An asparagine sits on one of the target's helices, its amide able to both give and take hydrogen bonds, with leucines and glycine-bearing loops nearby. The target is 1-(5-phosphoribosyl)-5-[(5-phosphoribosylamino)methylideneamino] imidazole-4-carboxamide isomerase from Salinivirgaceae, and its partner here was a helical minibinder of 77 residues. All the structures and outcomes below are computed predictions, untested at the bench.

Target sequence: MIEIIPAIDIINGECVRLKQGDFSQKTTYGLDPVDVAKEFESYGAKKLHIVDLDAAKTGRQKNIETIKRVALSTNLTIDVGGGIKTTAQVENLLNSGIGAVNIGSTALTQPELFINWLNWFGRDRIWLSADVRKEHISINGWQKQTNTNIVKLLKEFTQCGLKTAVITAIERDGMMKGPDIKLYEKINSLFPGLTIIASGGVSARVDLMELDQVGISKAIVGKALYETSQESLNLKTWMKNL

Starting binder: SKKSRWEQIIDQFKFFSDLIEERRPYMTEEDLKEFDEIQKEFDEAVKNEEDDEELAKIQMRVVKLYVKVKEKQQEQQ

Predicted structure:
């Protein structure tokens, strides 16, 4: 059965949520990420997906102490993304006690460096993060569509040892309109050895069942866990029936 | 006044070693052997005054072991 990975976004040490990745349209929860992570853990979550939005915007890892406290205060296995461009930044995060870093635009702009990281730090600790619109990768907080096709990129990196990719369907993320099932079915069929973590559009438990039916083993759920629909948004209820 | 990088690596290595020690019940015989080897290598590197880069390589291995053992604890709970 599919594993649910709750997600948090961090700005200034607090949990926040952005609509469609737009920093000007944020919704602030004002919650301590440690408290949120412990709540998810108490509902049975085993993993946590963190995006450091300050690092994504500025390149500075000012939330690394918060991330470390989340990792060390819980038994969650954590992956972290946002603004990772240098080997020192990868080292800083991996030394905080998290399980993996996920790499977005740097994998496109510096593919040889990304491949080196897979070899130096291990294929289980370096993940690809690909934000996809119509099978093409977007960067810069989704403001720049590239000519890079996701299938072509995955072919190259799986031949170099990539084992895990977070694939975000941009047009579905935060929209509560269901995941892009056809995208994940296609990628999973083409890359059977790749662990695909689906992101974007999960709004109901039936969405998780549809992802599972096409062979996706992990899904990131963010907005659905924070929205006000009482029966559809309780992680405890979702975990109980999986 | 401020700790050198060398001293910070040593402090961090001890910190993660203590966290692994707390999780001994979840460790396999292979994990326990790996932990012992990492500790011996780190102790020897410190004794020989190896440079920061050599210590950092060993310290990264203890953090990686910590993550693995944490995941095994999670699987048994």
């Amino acid at each position: 059965m599919i594993e649910i990975i709750p997600a948090i976004d961090i700005i200034n040490g607090e949990c926040v949520r952005l609509k469609q990745g737009d920093f000007s349209q944020k919704t602030t929860y004002g919650l301590d990420p440690v408290d949120v992570a412990k709540e998810f853990e108490s509902y049975g979550a085993k993993k946590l997906h963190i995006v450091d939005l300050d690092a994504a915007k500025t390149g500075r890892q000012k939330n690394i102490e918060t991330i470390k406290r989340v990792a060390l205060s819980t038994n969650l296995t954590i992956d972290v993304g946002g603004g990772i461009k240098t080997t020192a930044q990868v080292e800083n995060l991996l030394n905080s006690g998290i399980g993996a870093v996920n790499i977005g635009s740097t994998a496109l702009t510096q593919p040889e460096l990304f491949i080196n990281w897979l070899n130096w730090f291990g294929r289980d600790r370096i993940w690809l993060s690909a934000d996809v619109r119509k099978e093409h990768i977007s960067i810069n907080g989704w403001q720049k569509q590239t000519n890079t096709n996701i299938v072509k990129l995955l072919k190259e990196f799986t031949q170099c040892g990539l084992k895990t990719a977070v694939i975000t369907a941009i047009e579905r993320d935060g929209m509560m309109k269901g995941p892009d099932i056809k995208l994940y079915e296609k990628i999973n069929s083409l890359f059977p050895g790749l662990t695909i973590i689906a992101s974007g559009g999960v709004s109901a438990r039936v969405d998780l069942m549809e992802l599972d039916q096409v062979g996706i083993s992990k899904a990131i759920v963010g907005k659905a866990l924070y929205e006000t629909s009482q029966e559809s948004l309780n992680l405890k209820t979702w975990m109980k029936n999986l | 006044s401020k700790k050198s990088r060398w001293e910070q690596i040593i402090d961090q290595f001890k910190f993660f070693s203590d966290l692994i020690e707390e999780r001994r019940p979840y460790m396999t015989e292979e994990d326990l052997k790996e932990f012992d080897e990492i500790q011996k290598e780190f102790d020897e590197a410190v004794k020989n005054e190896e440079d920061d880069e050599e210590l950092a390589k060993i310290q990264m291995r203890v953090v990686k072991l910590y993550v693995k053992v944490k995941e095994k604890q999670q699987e048994q709970q």

Each step made substitutions in the current lead, meaning the best binder so far. The first paired Tyr66→Ser with Val67→Lys on the binder's third helix. Tyr66 grazed the target's Ala71, Leu72 and Gly97, while Val67 rested on its Gly99. With this pair, predicted binding weakened, and no reliable pose emerged. A long, charged lysine may fit poorly against a glycine, but either change could have been responsible.

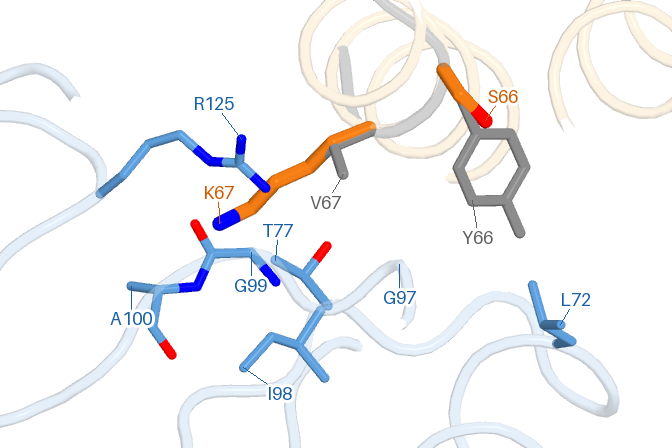
Tyr66→Ser and Val67→Lys, laid onto the earlier pose near target Leu72 and Gly99, with old side chains gray, new ones orange and target residues blue. In every panel, a dashed line is a polar contact in that particular model; the text follows the consensus of the predictions, so the two can differ.

Next came Tyr66→Arg and Glu71→Trp, replacing the same tyrosine and a glutamate that lay against target Thr77. The thing to know about this pair is that it weakened the modelled interaction. The binder could not be placed with confidence, so contacts cannot say which substitution hurt.

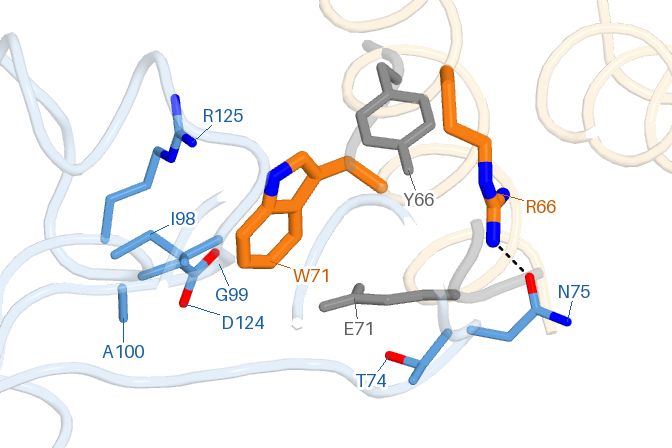
Tyr66→Arg and Glu71→Trp, with target Asn75, Gly99 and Arg125.

Val63→Leu enlarged a third-helix side chain that leaned on the target's asparagine, Asn95. With it in place, the binder was predicted to underperform the current lead. Its pose was uncertain, though one plausible reading is that there was little room for the extra carbon.

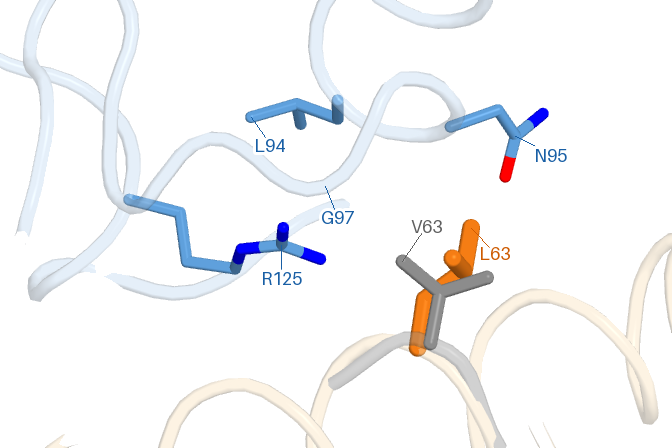
Val63→Leu, laid onto the earlier pose beside target Leu94 and Asn95.

Met60→Gly arrived together with Tyr66→Phe. Met60, also on the third helix, nestled among the target's Glu91, Leu94, Asn95 and Phe121, whereas Tyr66 only brushed the surface. With both changes, computed binding weakened, and the binder found no dependable pose. Losing the whole methionine side chain seems the bigger disruption, but the tyrosine's hydroxyl went at the same time.

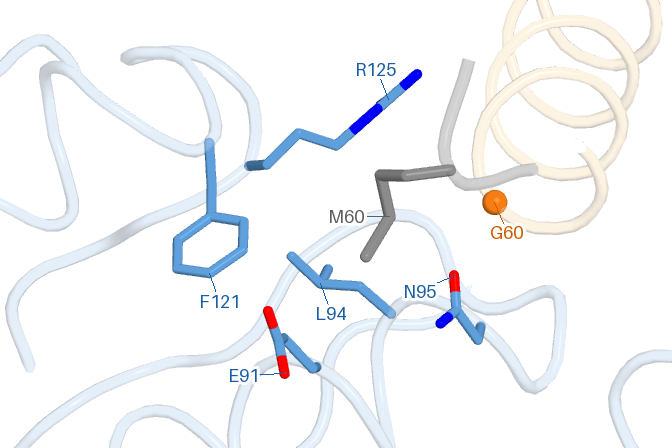
Met60→Gly, with target Glu91, Leu94, Asn95 and Phe121.

Met60→Lys put a charged chain of similar length in the same spot. This substitution weakened the predicted interaction and left the pose unresolved. Although lysine could in principle pair with target Glu91, the greasy Leu94 and Phe121 beside it probably prefer a nonpolar partner.

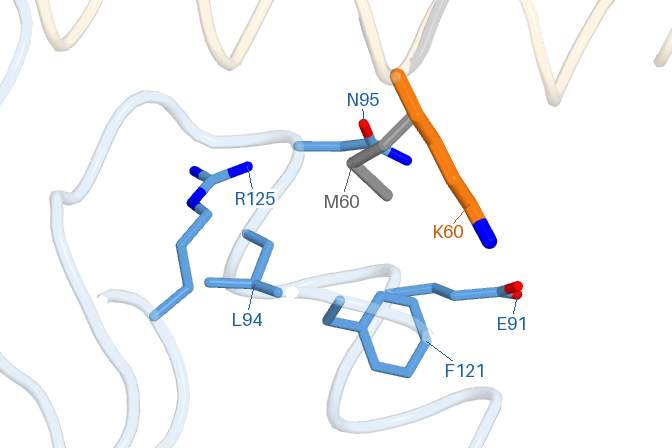
Met60→Lys, laid onto the earlier pose near target Glu91, Leu94 and Phe121.

Glu71→Met removed the charge from the binder residue touching Thr77, on a target strand. With methionine in place, the modelled binder appeared to trail the current lead. There was no trustworthy pose to inspect, but a polar side chain may be better company for threonine's hydroxyl.

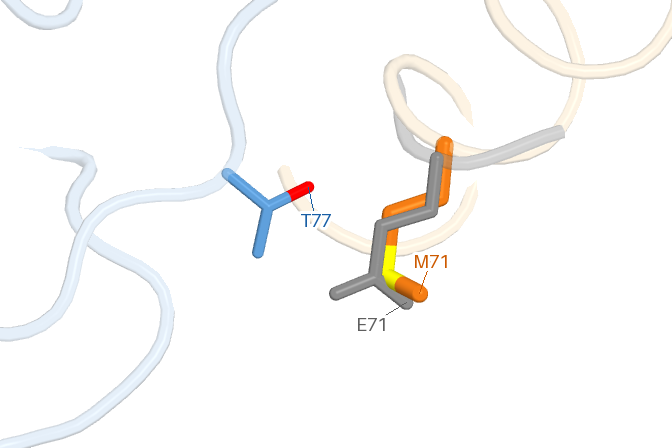
Glu71→Met beside target Thr77.

Val63→Thr and Gln74→His followed. The valine sat against target Asn95, and the glutamine, far along the third helix, hydrogen-bonded with target Lys46 and Asn75. With these two, predicted binding improved, and the variant became the current lead.

Thr63 kept the packing on Asn95 and added a hydrogen bond to it, while His74 lay against target Lys46 and bonded to the backbone of target Ala45. Binder Gln59 also settled onto Asn95, though binder Lys70 lost its bond to the backbone of target Thr74. Threonine offers valine's shape plus a hydroxyl, an appealing explanation, but the two substitutions were not separated.

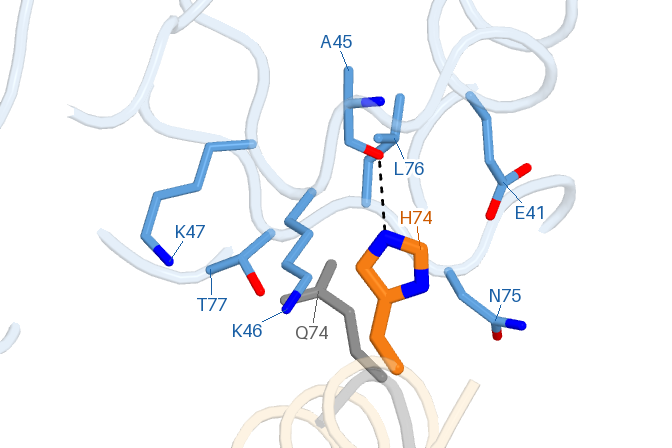
Gln74→His, with target Ala45, Lys46 and Asn75.

Met60→Gly was then tried alone, removing the side chain that spanned target Glu91, Leu94, Asn95 and Phe121. The thing to know is that it greatly weakened the predicted interaction. No convincing pose remained. Glycine cannot cover that patch, and its flexibility may also loosen the helix.

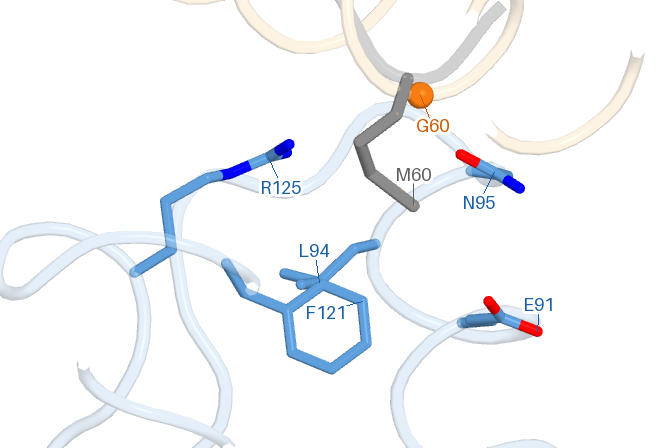
Met60→Gly, facing target Leu94, Asn95 and Phe121.

Thr63→Ser trimmed a methyl group from the residue that both touched and hydrogen-bonded to target Asn95. With serine in place, the binder was expected to fall short of the current lead. The hydrogen bond survived but the packing did not, which suggests that the hydroxyl did only part of threonine's job.

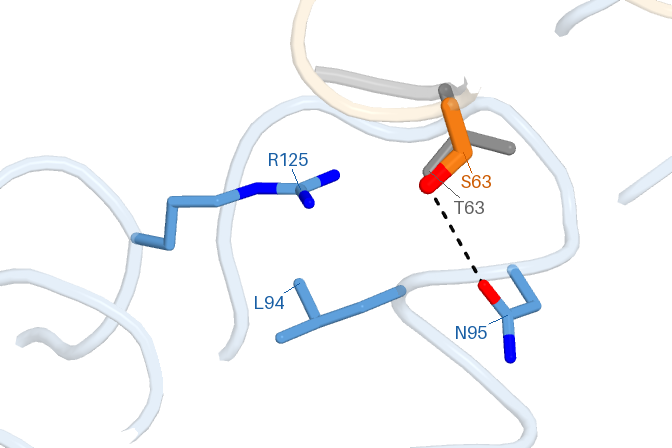
Thr63→Ser near target Leu94 and Asn95.

Glu71→Phe replaced a glutamate that, in the current lead, hydrogen-bonded to target Thr77 as well as resting on it. With phenylalanine, computed binding weakened. The ring only skimmed target Lys47 and Thr77, so it apparently gave up a polar contact without finding a nonpolar one.

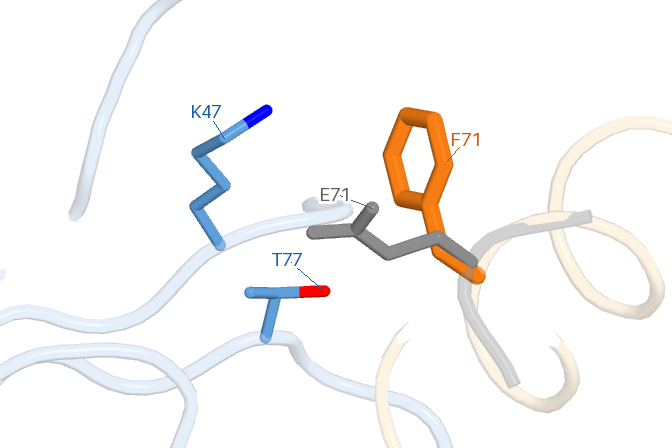
Glu71→Phe, with target Lys47 and Thr77.

Over on the binder's first helix, Phe15→Leu changed a residue pressed against target Leu72. This substitution strengthened the modelled interaction and was carried forward. Leu15 held on to Leu72, binder Leu19 joined it there, and binder Tyr66 gained a hydrogen bond to the backbone of target Ala71. The smaller side chain may have let its neighbors move closer.

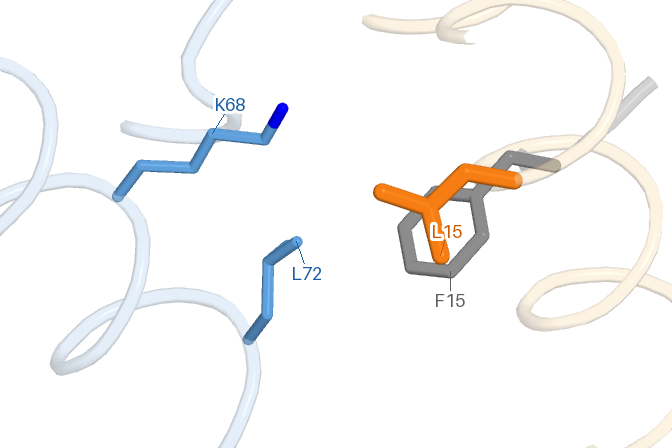
Phe15→Leu, with target Lys68 and Leu72.

Met60→Gly returned on this new background, where methionine still covered the patch around target Leu94 and Phe121. With glycine in place, the binder was predicted to underperform the current lead. This time a pose remained, with Gly60 scarcely reaching target Asn95 and Arg125, which supports lost packing as the cause.

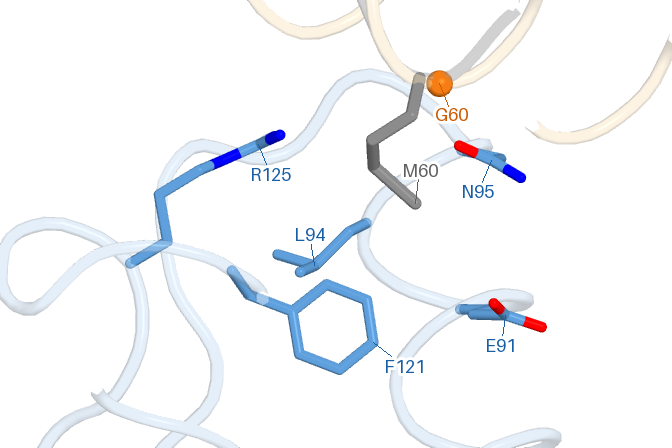
Met60→Gly, with target Leu94, Asn95, Phe121 and Arg125.

Leu19→Gln was coupled with His74→Gln, a return to the starting residue. Leu19 touched target Leu72, while His74 now lay against target Lys46 and Asn75 and bonded to the latter's backbone. With the pair, predicted binding improved, and both were kept.

Gln19 still leaned on Leu72, and Gln74 hydrogen-bonded to the backbones of both Lys46 and Asn75. Binder Gln59 gained a bond to target Asn95 and binder Lys70 recovered its bond to target Thr74, although binder Tyr66 slipped off Leu72. Better hydrogen bonding may explain the gain, which neither substitution can claim alone.

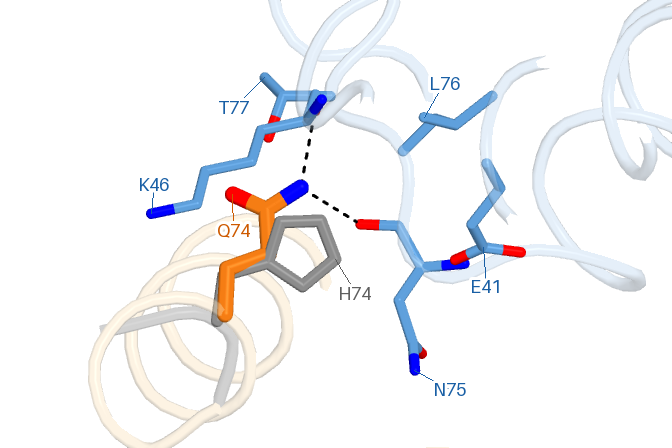
His74→Gln, with target Lys46, Asn75 and Thr77.

Gln12→Asp placed a negative charge on the first helix, where glutamine had hydrogen-bonded to target Lys68. The thing to know about this change is that it strengthened the computed interaction, so it joined the current lead. Asp12 lay against Lys68 and formed a salt bridge with it, the likeliest source of the gain. Farther off, binder Gln59 switched its bond to the backbone of target Asn95, the backbone of binder Met60 bonded to that asparagine, and binder Thr63 bonded to the backbone of target Leu94.

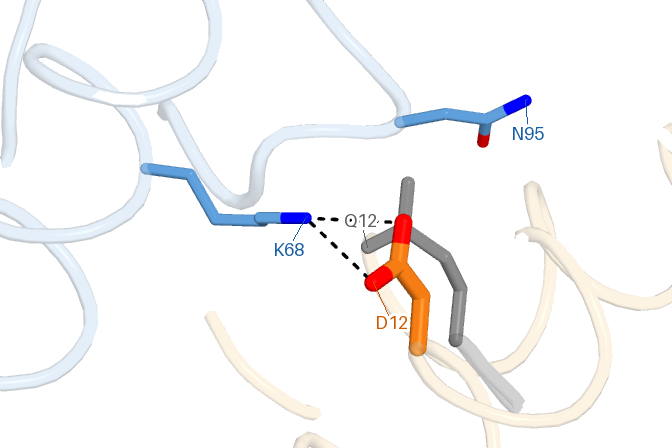
Gln12→Asp, with target Lys68 and Asn95.

Val67→Leu lengthened the side chain seated on target Gly99. With leucine in place, the modelled binder fell far behind the current lead. Leu67 reached target Ile98 as well as Gly99, but binder Phe16 left target Lys68, and binder Gln59 and Thr63 lost their bonds to the target's backbone. The extra bulk probably propped the two surfaces apart.

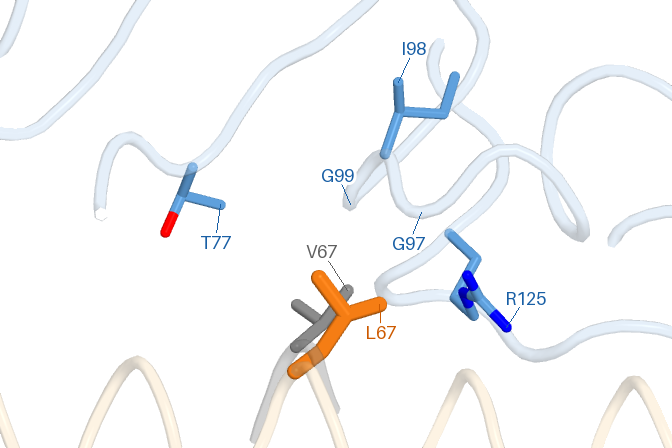
Val67→Leu near target Ile98 and Gly99.

Leu32→Lys and Gln59→Leu came next. Leu32, on the second helix, had no lasting contact with the target, while Gln59 touched target Asn95 and bonded to its backbone. With both, predicted binding held roughly steady, and neither was adopted. Lys32 stayed clear of the target, and Leu59 kept the packing without the hydrogen bond, hinting that this bond was dispensable.

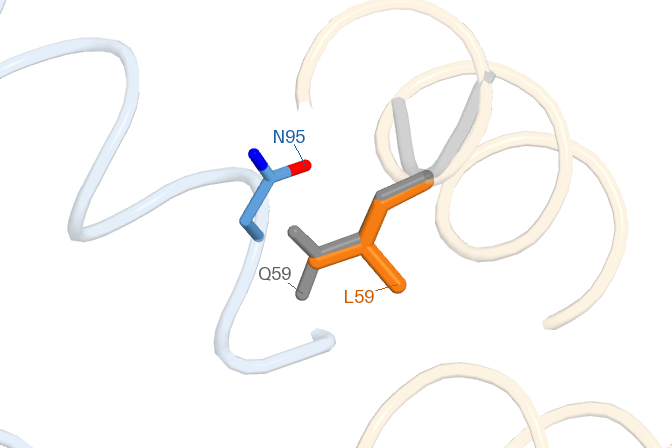
Gln59→Leu beside target Asn95.

Val67→Asp swapped the valine on target Gly99 for a charged residue of similar size. It weakened the predicted interaction, even though Asp67 touched target Thr77 and Gly99 and binder Thr63 picked up target Gly97. The contacts alone do not explain this, but partly burying a carboxylate without a charged partner could.

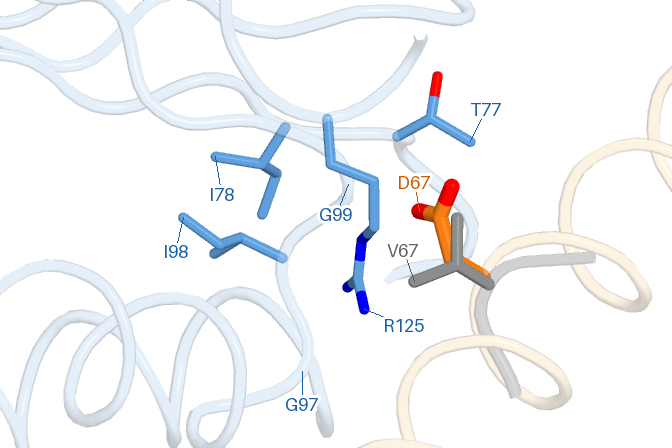
Val67→Asp, with target Thr77, Gly97 and Gly99.

Gln19→Gly and Lys70→Asn shortened two side chains. Gln19 lay on target Leu72, while Lys70 rested on target Asn75 and hydrogen-bonded to the target's backbone at Ala71, Thr74 and Leu76. With these in place, the binder was predicted to do far worse than the current lead. It took a different pose, with Gly19 making no stable contact and Asn70 just grazing target Arg123. Asparagine probably lacks the reach and charge to serve those backbone carbonyls, though the glycine may share the blame.

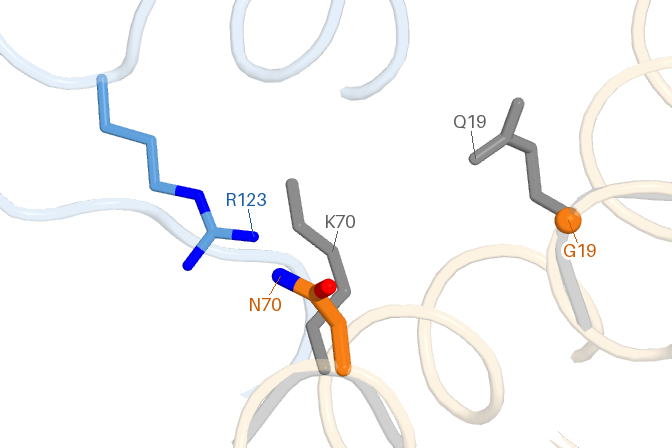
Gln19→Gly and Lys70→Asn, with the old binder laid onto the new pose and target Arg123 drawn.

The best design overall was therefore the one reached with Gln12→Asp, which also carried Phe15→Leu, Leu19→Gln and Val63→Thr. It was predicted to bind far better than the starting binder, through a confidently modelled interface.

Final binder: SKKSRWEQIIDDFKLFSDQIEERRPYMTEEDLKEFDEIQKEFDEAVKNEEDDEELAKIQMRVTKLYVKVKEKQQEQQ

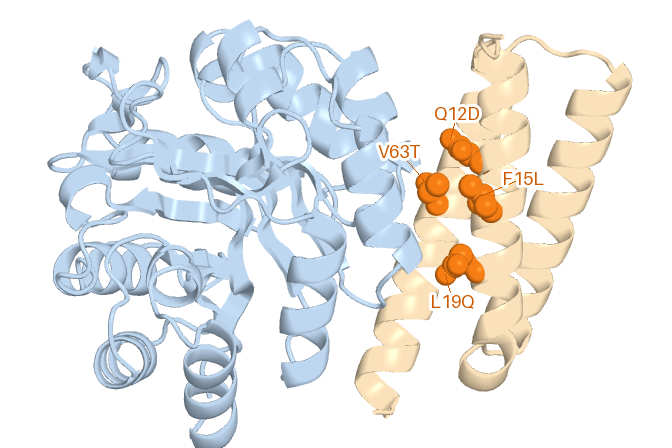
The final complex, with the target pale blue, the binder pale orange and side chains that differ from the start as orange spheres.

For this target, the predictions favor a third helix that fits closely. Binder position 60 did best with methionine, long and nonpolar, over target Leu94 and Phe121. Position 63 suited a small, branched threonine that both touched and hydrogen-bonded to target Asn95, and position 67 a compact, uncharged valine against target Gly99. Beyond these, the favored contacts were polar, with binder Lys70 and Gln74 bonding to the target's backbone and binder Glu71 retained near target Thr77.

On the first helix, the predictions favor aspartate at 12 opposite target Lys68, and leucine at 15 sharing target Leu72 with binder Phe16 and Gln19. They argue against glycine or lysine at 60, leucine or serine at 63, added bulk or charge at 67, nonpolar residues at 71 and, less certainly, shortening the side chains at 19 and 70.